# Swaps in a nanobody against a Sphingomonas DUF2158 domain-containing protein

The target, a DUF2158 domain-containing protein from Sphingomonas: MSEFVKGDTVKLKSSGPVMTVTNVGENYGTPTVWTTWFDGQKKLEGDFPPEALEKYSKPDRSARISSF

The starting nanobody, numbered sequentially along its chain: EVQLQASGGGLVQAGGSLRLSCAASGRTSSFYAMAWFRQAPGKEREFVTAIYLIIGGTSYTDSVKGRFTISRDNAKNTVYLEMNSLKPEDTAVYYCATILIGGDPFSTRAEDWDYWGQGTQVTVSS

Computed backbone of the complex, before any changes:
């Protein structure tokens, strides 16, 4: 079972943009993850092998503690 | 020492198809990705599609997704661009480019790519 599902936020292990998974399946029998991302206003779409991707979580930027 | 030769352009009616080729020589084991860019008269050179040679995978600008397909022939170090359902808006000089290991292969900015082929003209008439 692929560890990725539609809607996941992912990144390439080597480097690259933060992407959203749009589909998971096979492309001509080869396991494939489809993604989308933006470069400025330009929308890009890609397909990648699952082993090249990792799940991505934005760092928590709310480290300052509020009194509530 | 790196040389890229793009070919396969021509004149075609709207709705037609063309297949571009980019033959690579020199230091091909150092290639991180290969891409196609295009430039219409009076416009900036714009990213079209890339194939990622080390990690695998491909990417496309939204306007060509579903119509254009990038692929490669490992036996010949050649990258192809199959263009289907061509529109007059696809009229441009098409360039292939490569970026070497160490660069950012996900960049869509032409100035980030290391080596360039000569362009091949694609003209789509209405």

All structures and binding effects here are predictions from computer-built interfaces, not measurements.

## Lysine for Ile101, serine for Thr108 and Arg109

What happens with lysine in place of Ile101 and serines in place of Thr108 and Arg109, all in the nanobody's CDR3?

The variant scores level with the starting design, which remains the parent, the design on which swaps are made. Ser108 keeps threonine's hydrogen bond to the target's Asp39 and adds backbone hydrogen bonds with Asp39 and Lys42, but loses contact with Leu44, so gain and loss may cancel. Positions 101 and 109 make no lasting target contact before or after.

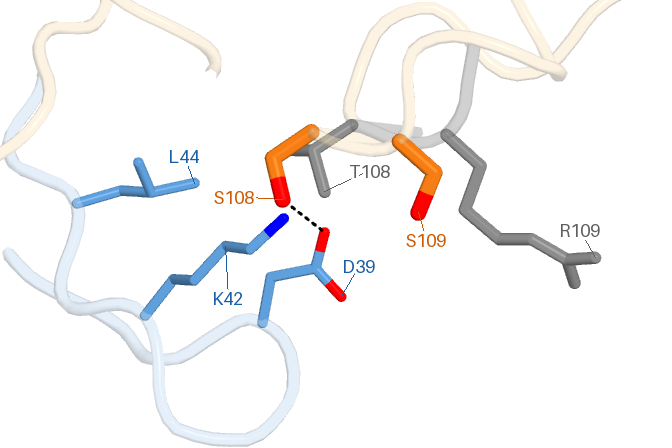
Serines replace Thr108 and Arg109, shown with Asp39, Lys42 and Leu44; old side chains are gray, new ones orange and target residues blue. The close-ups each come from a single predicted structure, whose polar contacts are dashed; only those that persist from model to model count as bonds in the text.

## Valine for Phe106

How does valine fare in place of Phe106 in CDR3?

It underperforms the parent in silico. The phenylalanine ring rests against the target's Leu12, Ser15, Gly16 and Pro17, whereas the valine variant cannot be placed reliably on the target. Valine is hydrophobic too, but probably too short to cover this patch.

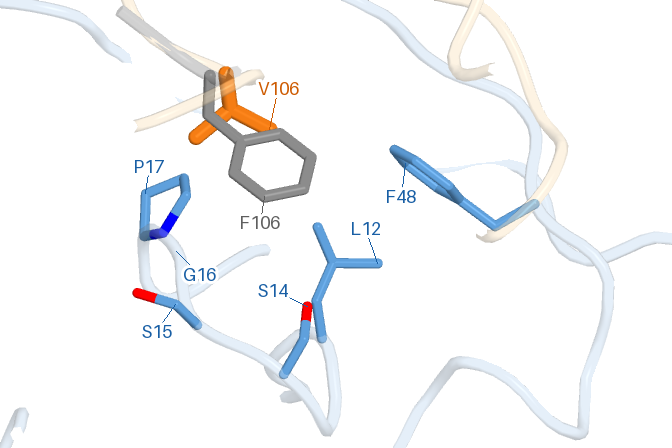
Valine replaces Phe106, with the target's Leu12, Ser14 to Pro17, and Phe48.

## Methionine for Tyr52

What does methionine do in place of Tyr52 in CDR2?

By the model, it makes the nanobody less likely to bind. Tyrosine lies against the target's Phe48, and with methionine no dependable arrangement emerges. A flexible, unbranched chain may support that ring less well.

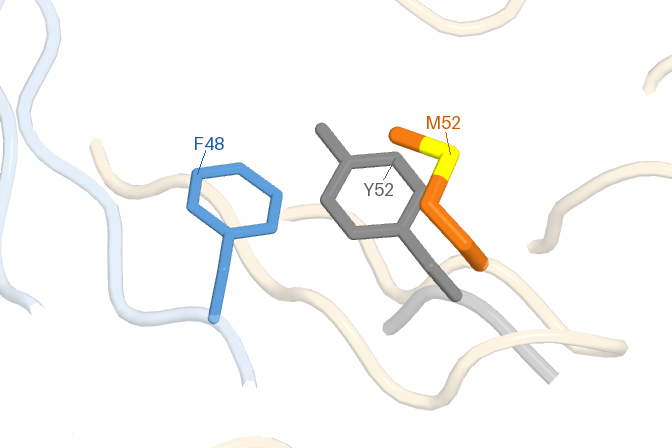
Methionine replaces Tyr52, with the target's Phe48.

## Histidine for Thr58

How does histidine in place of Thr58, also in CDR2, compare?

It scores above the parent and is carried forward. Threonine pairs its backbone with that of the target's Asp47 and makes a further hydrogen bond to that residue. Histidine preserves this bonding and also leans against Asp47, so the gain plausibly comes from a ring that adds contact while remaining polar.

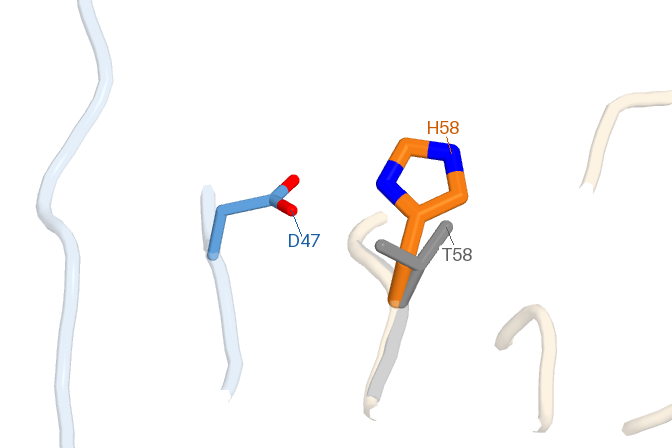
Histidine replaces Thr58, with the target's Asp47.

## Phenylalanine for Ser59

What follows from phenylalanine in place of Ser59 in CDR2?

The variant scores far below the parent. The small serine sits against the target's Trp37, while phenylalanine leaves the model unsure of the complex. A rigid ring may be too bulky between positions 58 and 60, whose backbones both bond to the target's strand.

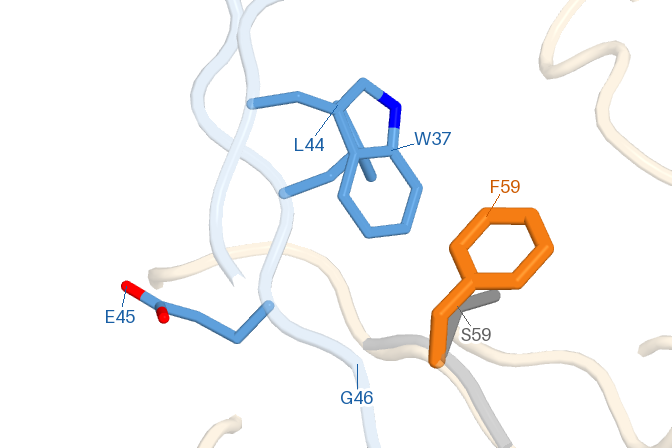
Phenylalanine replaces Ser59, with the target's Trp37, Leu44, Glu45 and Gly46.

## Lysine for Thr108

What about lysine in place of Thr108 in CDR3?

This swap underperforms badly in silico. Threonine hydrogen-bonds to the target's Asp39 and touches Leu44, but the lysine variant has no trustworthy placement. Although lysine could in principle pair with aspartate, it may be too long for a spot that accommodates threonine or serine.

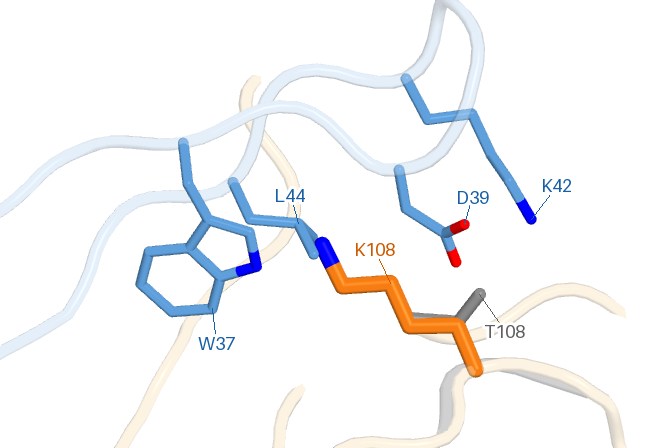
Lysine replaces Thr108, overlaid on the earlier design's pose with the target's Trp37, Asp39, Lys42 and Leu44.

## Lysine for His58

How does lysine in place of His58 in CDR2 change the prediction?

The variant is less likely to bind, by the model. Lysine retains the backbone pairing with the target's Asp47 and forms a salt bridge to it, but gives up histidine's other hydrogen bond and close fit. Opposite charge alone apparently does not repay that loss.

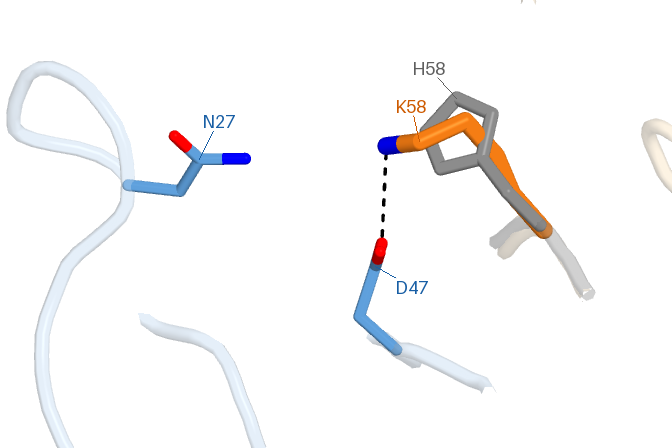
Lysine replaces His58, with the target's Asn27 and Asp47.

## Aspartate for Phe106

Where does aspartate in place of Phe106 leave the design?

It ends up scoring far below the parent. Phenylalanine's contacts around the target's Leu12 and Pro17 give way to an uncertain complex. Aspartate is short and charged, and burying it against a largely nonpolar patch would probably cost it its water with little in return.

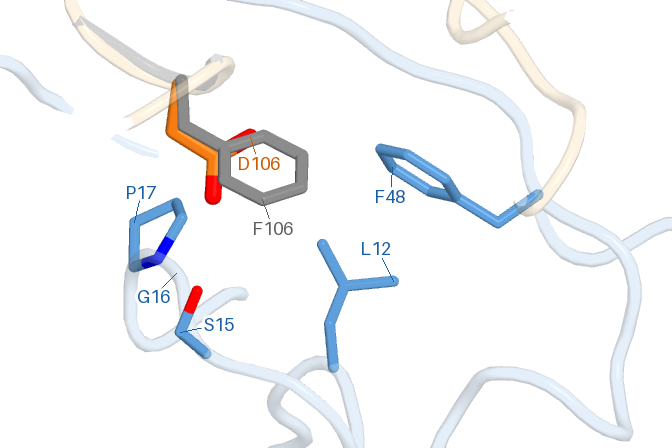
Aspartate replaces Phe106, overlaid on the earlier design's pose with the target's Leu12, Ser15, Gly16, Pro17 and Phe48.

## Tryptophan for Tyr32, methionine for Gly56, serine for His58

What comes of tryptophan in place of Tyr32 in CDR1, with methionine in place of Gly56 and serine in place of His58 in CDR2?

Together they underperform the parent by a wide margin in silico. Position 32 still only grazes the target's Ser14, and position 56 only grazes Phe48 and Pro49. Serine keeps the hydrogen bonding to Asp47 but lacks histidine's snug contact. That loss may contribute, as may giving up glycine's flexibility, but the trial cannot separate the swaps.

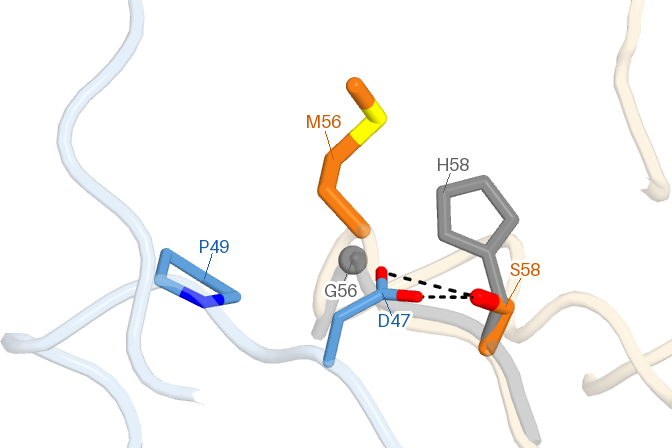
Serine replaces His58 and methionine replaces Gly56, with the target's Asp47 and Pro49.

## Methionine for Phe106

What is the effect of methionine in place of Phe106?

It outperforms the parent in silico, and the variant becomes the new parent. Methionine holds on to the target's Leu12 and Pro17, and trades Ser15 and Gly16 for Trp37 and Phe48. Its long, pliable, nonpolar chain seems to reach aromatic residues that the rigid ring does not.

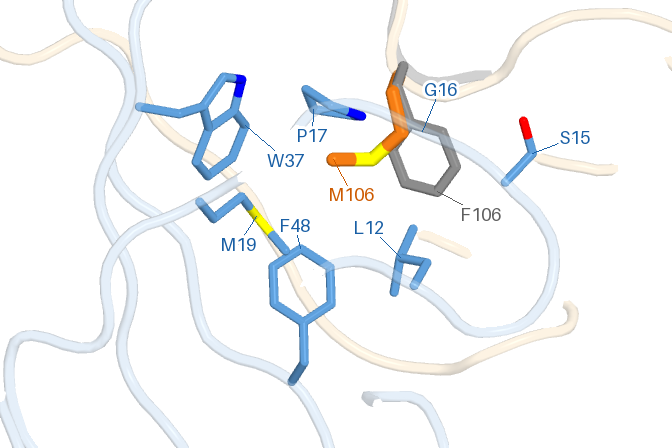
Methionine replaces Phe106, with target residues including Leu12, Pro17, Trp37 and Phe48.

## Alanine for Tyr32, phenylalanine for Met106, leucine for Asp114

How do alanine in place of Tyr32, phenylalanine in place of Met106 and leucine in place of Asp114 fare together?

The combination scores below the parent. Phe106 meets the target's Leu12, Gly16 and Pro17 but misses Trp37 and Phe48. Ala32 loses a faint contact with Ser14, and CDR3 position 114 has no stable target contact either way. Undoing the methionine swap is a likely cause, though the others may contribute.

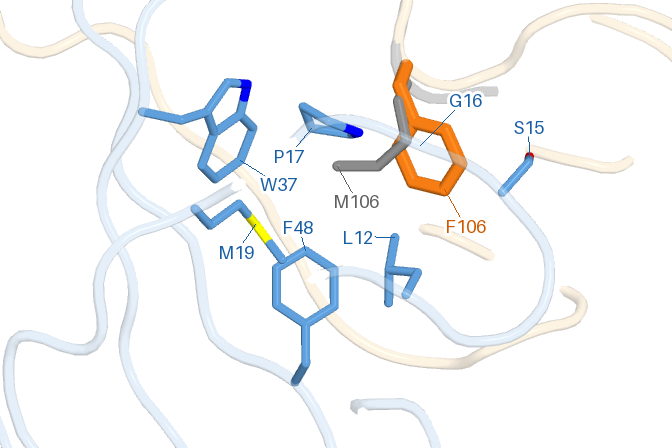
Phenylalanine replaces Met106, with target residues including Leu12, Gly16, Pro17, Trp37 and Phe48.

## Alanine for Tyr32

What does alanine in place of Tyr32 do alone?

It scores about even with the parent and is not kept. Tyrosine's glancing contact with the target's Ser14 disappears, apparently at little cost. This points to the swaps at 106 or 114 as the source of the previous trial's decline.

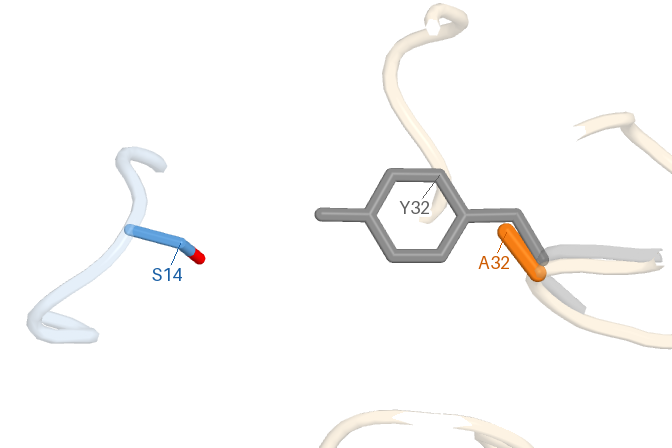
Alanine replaces Tyr32, with the target's Ser14.

## Threonine for Met106

And threonine in place of Met106?

The model rates this variant less likely to bind. Threonine touches only the target's Pro17, losing Leu12, Trp37 and Phe48, and the nanobody's Ile55 also parts from Phe48. Like valine and aspartate, it seems too short for this hydrophobic site.

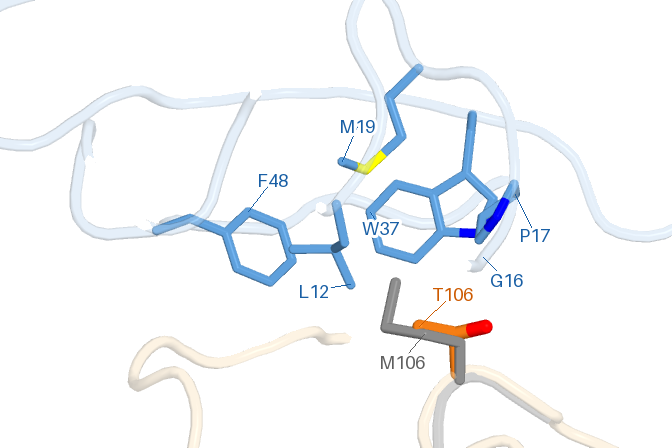
Threonine replaces Met106, with target residues including Leu12, Pro17, Trp37 and Phe48.

## Isoleucine for Ser59

How does the design respond to isoleucine in place of Ser59?

It scores below the parent. Isoleucine keeps serine's contact with the target's Trp37 and adds Leu44 and Phe48, while the nanobody's Ile55 loses Phe48. The larger side chain may crowd its neighbors, but the contacts do not clearly explain the drop.

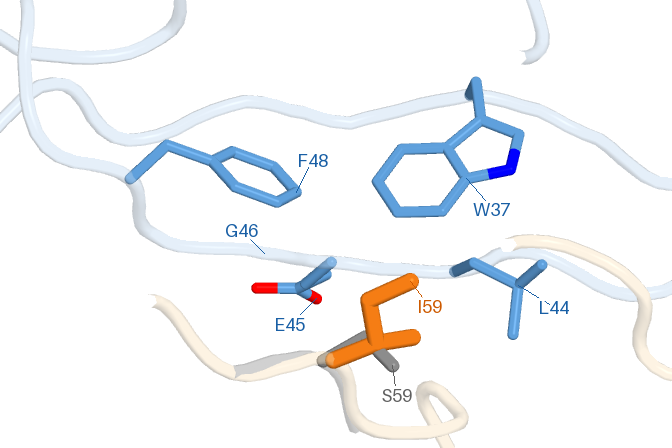
Isoleucine replaces Ser59, with the target's Trp37, Leu44, Glu45, Gly46 and Phe48.

## Arginine for Ile55, asparagine for Gly57 and Thr108

What results from arginine in place of Ile55 and asparagines in place of Gly57 and Thr108?

This variant is far less likely to bind, by the model, which finds no convincing complex. In the parent's CDR2, Ile55 lies against the target's Leu12 and Phe48, and Gly57 skims Asp47, Phe48 and Pro49. Thr108 engages Asp39 and Leu44. A charge against nonpolar residues is one plausible problem, but no swap is isolated.

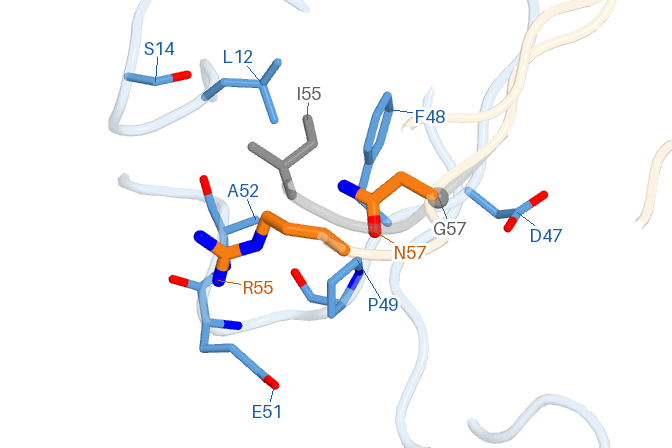
Arginine replaces Ile55 and asparagine replaces Gly57, overlaid on the earlier design's pose with target residues including Leu12, Asp47, Phe48 and Pro49.

## Tryptophan for Gly56

What does tryptophan in place of Gly56 bring to CDR2?

A score far below the parent's. Glycine only brushes the target's Phe48 and Pro49, while tryptophan presses against both, so contact alone does not explain the outcome. The loop may need glycine's small size or its freedom to adopt unusual backbone angles.

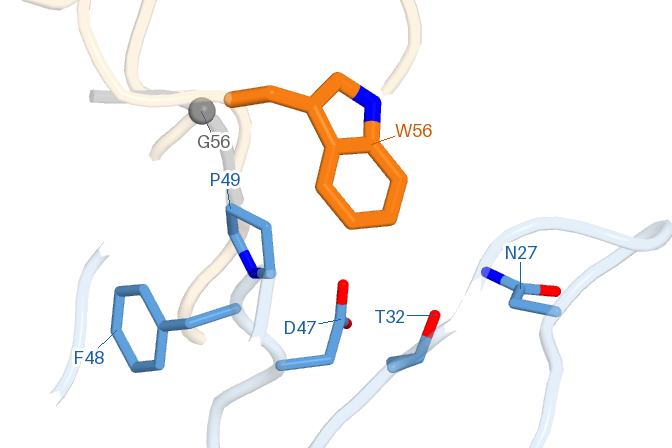
Tryptophan replaces Gly56, with target residues including Asp47, Phe48 and Pro49.

## Leucine for Tyr52, isoleucine for Ser59, lysine for Ile101

What happens with leucine in place of Tyr52, isoleucine in place of Ser59 and lysine in place of Ile101?

The trio outperforms the parent in silico, and all three swaps are carried forward. Leu52 preserves the contact with the target's Phe48, Ile59 preserves that with Trp37, and position 101 still has no lasting target contact. The nanobody's Ile55 loses Phe48, as it does with Ile59 alone, so that loss need not be harmful.

Since Ile59 alone scores lower, context evidently matters. The smaller leucine may make room for it, but the contacts do not settle which swap supplies the gain.

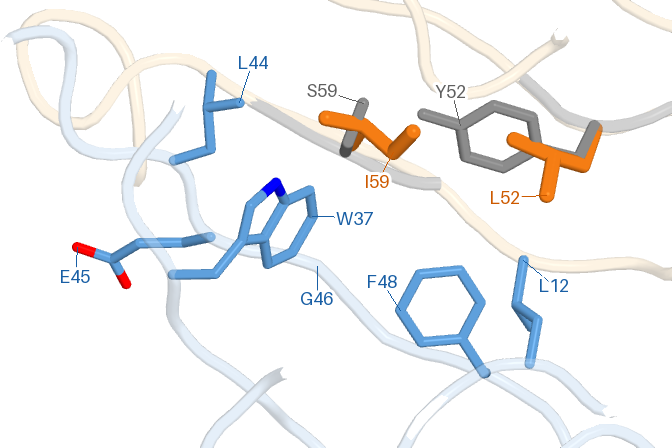
Isoleucine replaces Ser59 and leucine replaces Tyr52, with target residues including Leu12, Trp37, Leu44 and Phe48.

## Isoleucine for Tyr32, proline for Leu52, phenylalanine for Gly56

How do isoleucine in place of Tyr32, proline in place of Leu52 and phenylalanine in place of Gly56 compare with the parent?

They score far below it. Ile32 loses the light touch on the target's Ser14, Pro52 loses Phe48, and Phe56 only grazes Pro49, although the nanobody's Ile55 regains Phe48. Proline may distort CDR2, and replacing Gly56 again accompanies a steep fall, but neither can be singled out.

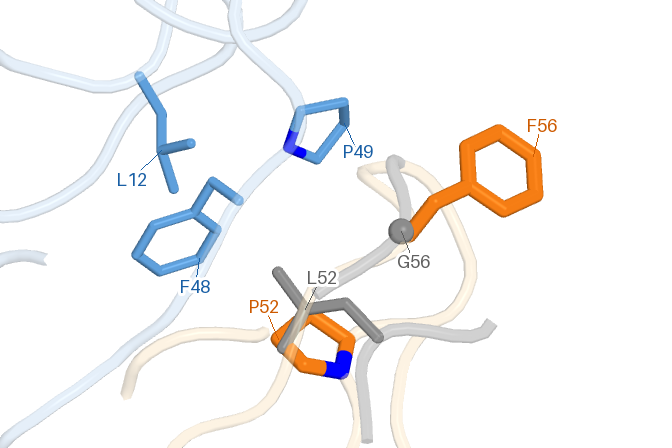
Proline replaces Leu52 and phenylalanine replaces Gly56, with the target's Leu12, Phe48 and Pro49.

## What this target wants from a binder

The best design carries Leu52, His58, Ile59, Lys101 and Met106. It scores far above the start, and its interface is predicted with confidence.

Its sequence: EVQLQASGGGLVQAGGSLRLSCAASGRTSSFYAMAWFRQAPGKEREFVTAILLIIGGHIYTDSVKGRFTISRDNAKNTVYLEMNSLKPEDTAVYYCATILKGGDPMSTRAEDWDYWGQGTQVTVSS

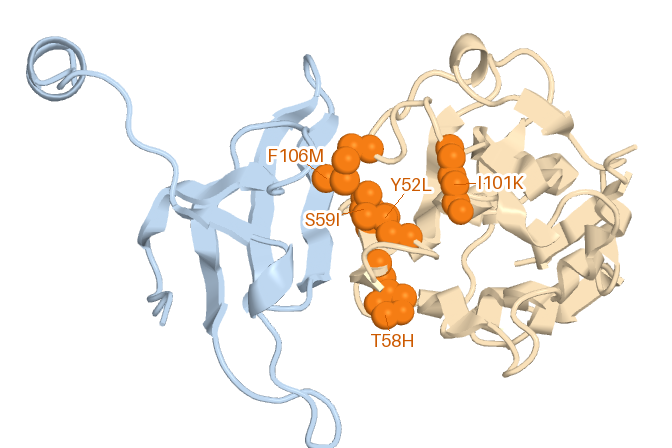
The whole final complex, with the target pale blue, the nanobody pale orange and side chains that differ from the start as orange spheres.

The predictions favor nonpolar cover for the target's Leu12, Pro17, Trp37 and Phe48. Long, flexible methionine at nanobody position 106 reaches across this patch, while Leu52 meets Phe48, Ile55 meets Leu12 and Ile59 meets Trp37. Leu52 and Ile59 are favored only as a set with Lys101.

Along the target's strand, the modelled nanobody pairs backbones through His58 with Asp47, Tyr60 with Glu45 and Asp62 with Lys43. Histidine, polar and close-fitting, is the preferred side chain tried at 58, and a small hydroxyl-bearing residue at 108 suits the target's Asp39. The framework's Phe47 rests on the target's Leu44 and its Lys65 forms a salt bridge with Glu45, though no trial alters the framework.

The predictions disfavor short side chains at 106, especially aspartate, as well as methionine at 52, lysine at 58 or 108, phenylalanine at 59 and bulk in place of Gly56. An extra contact or a matching charge is not enough to raise predicted binding, which seems to depend on how well the side chain fits its site.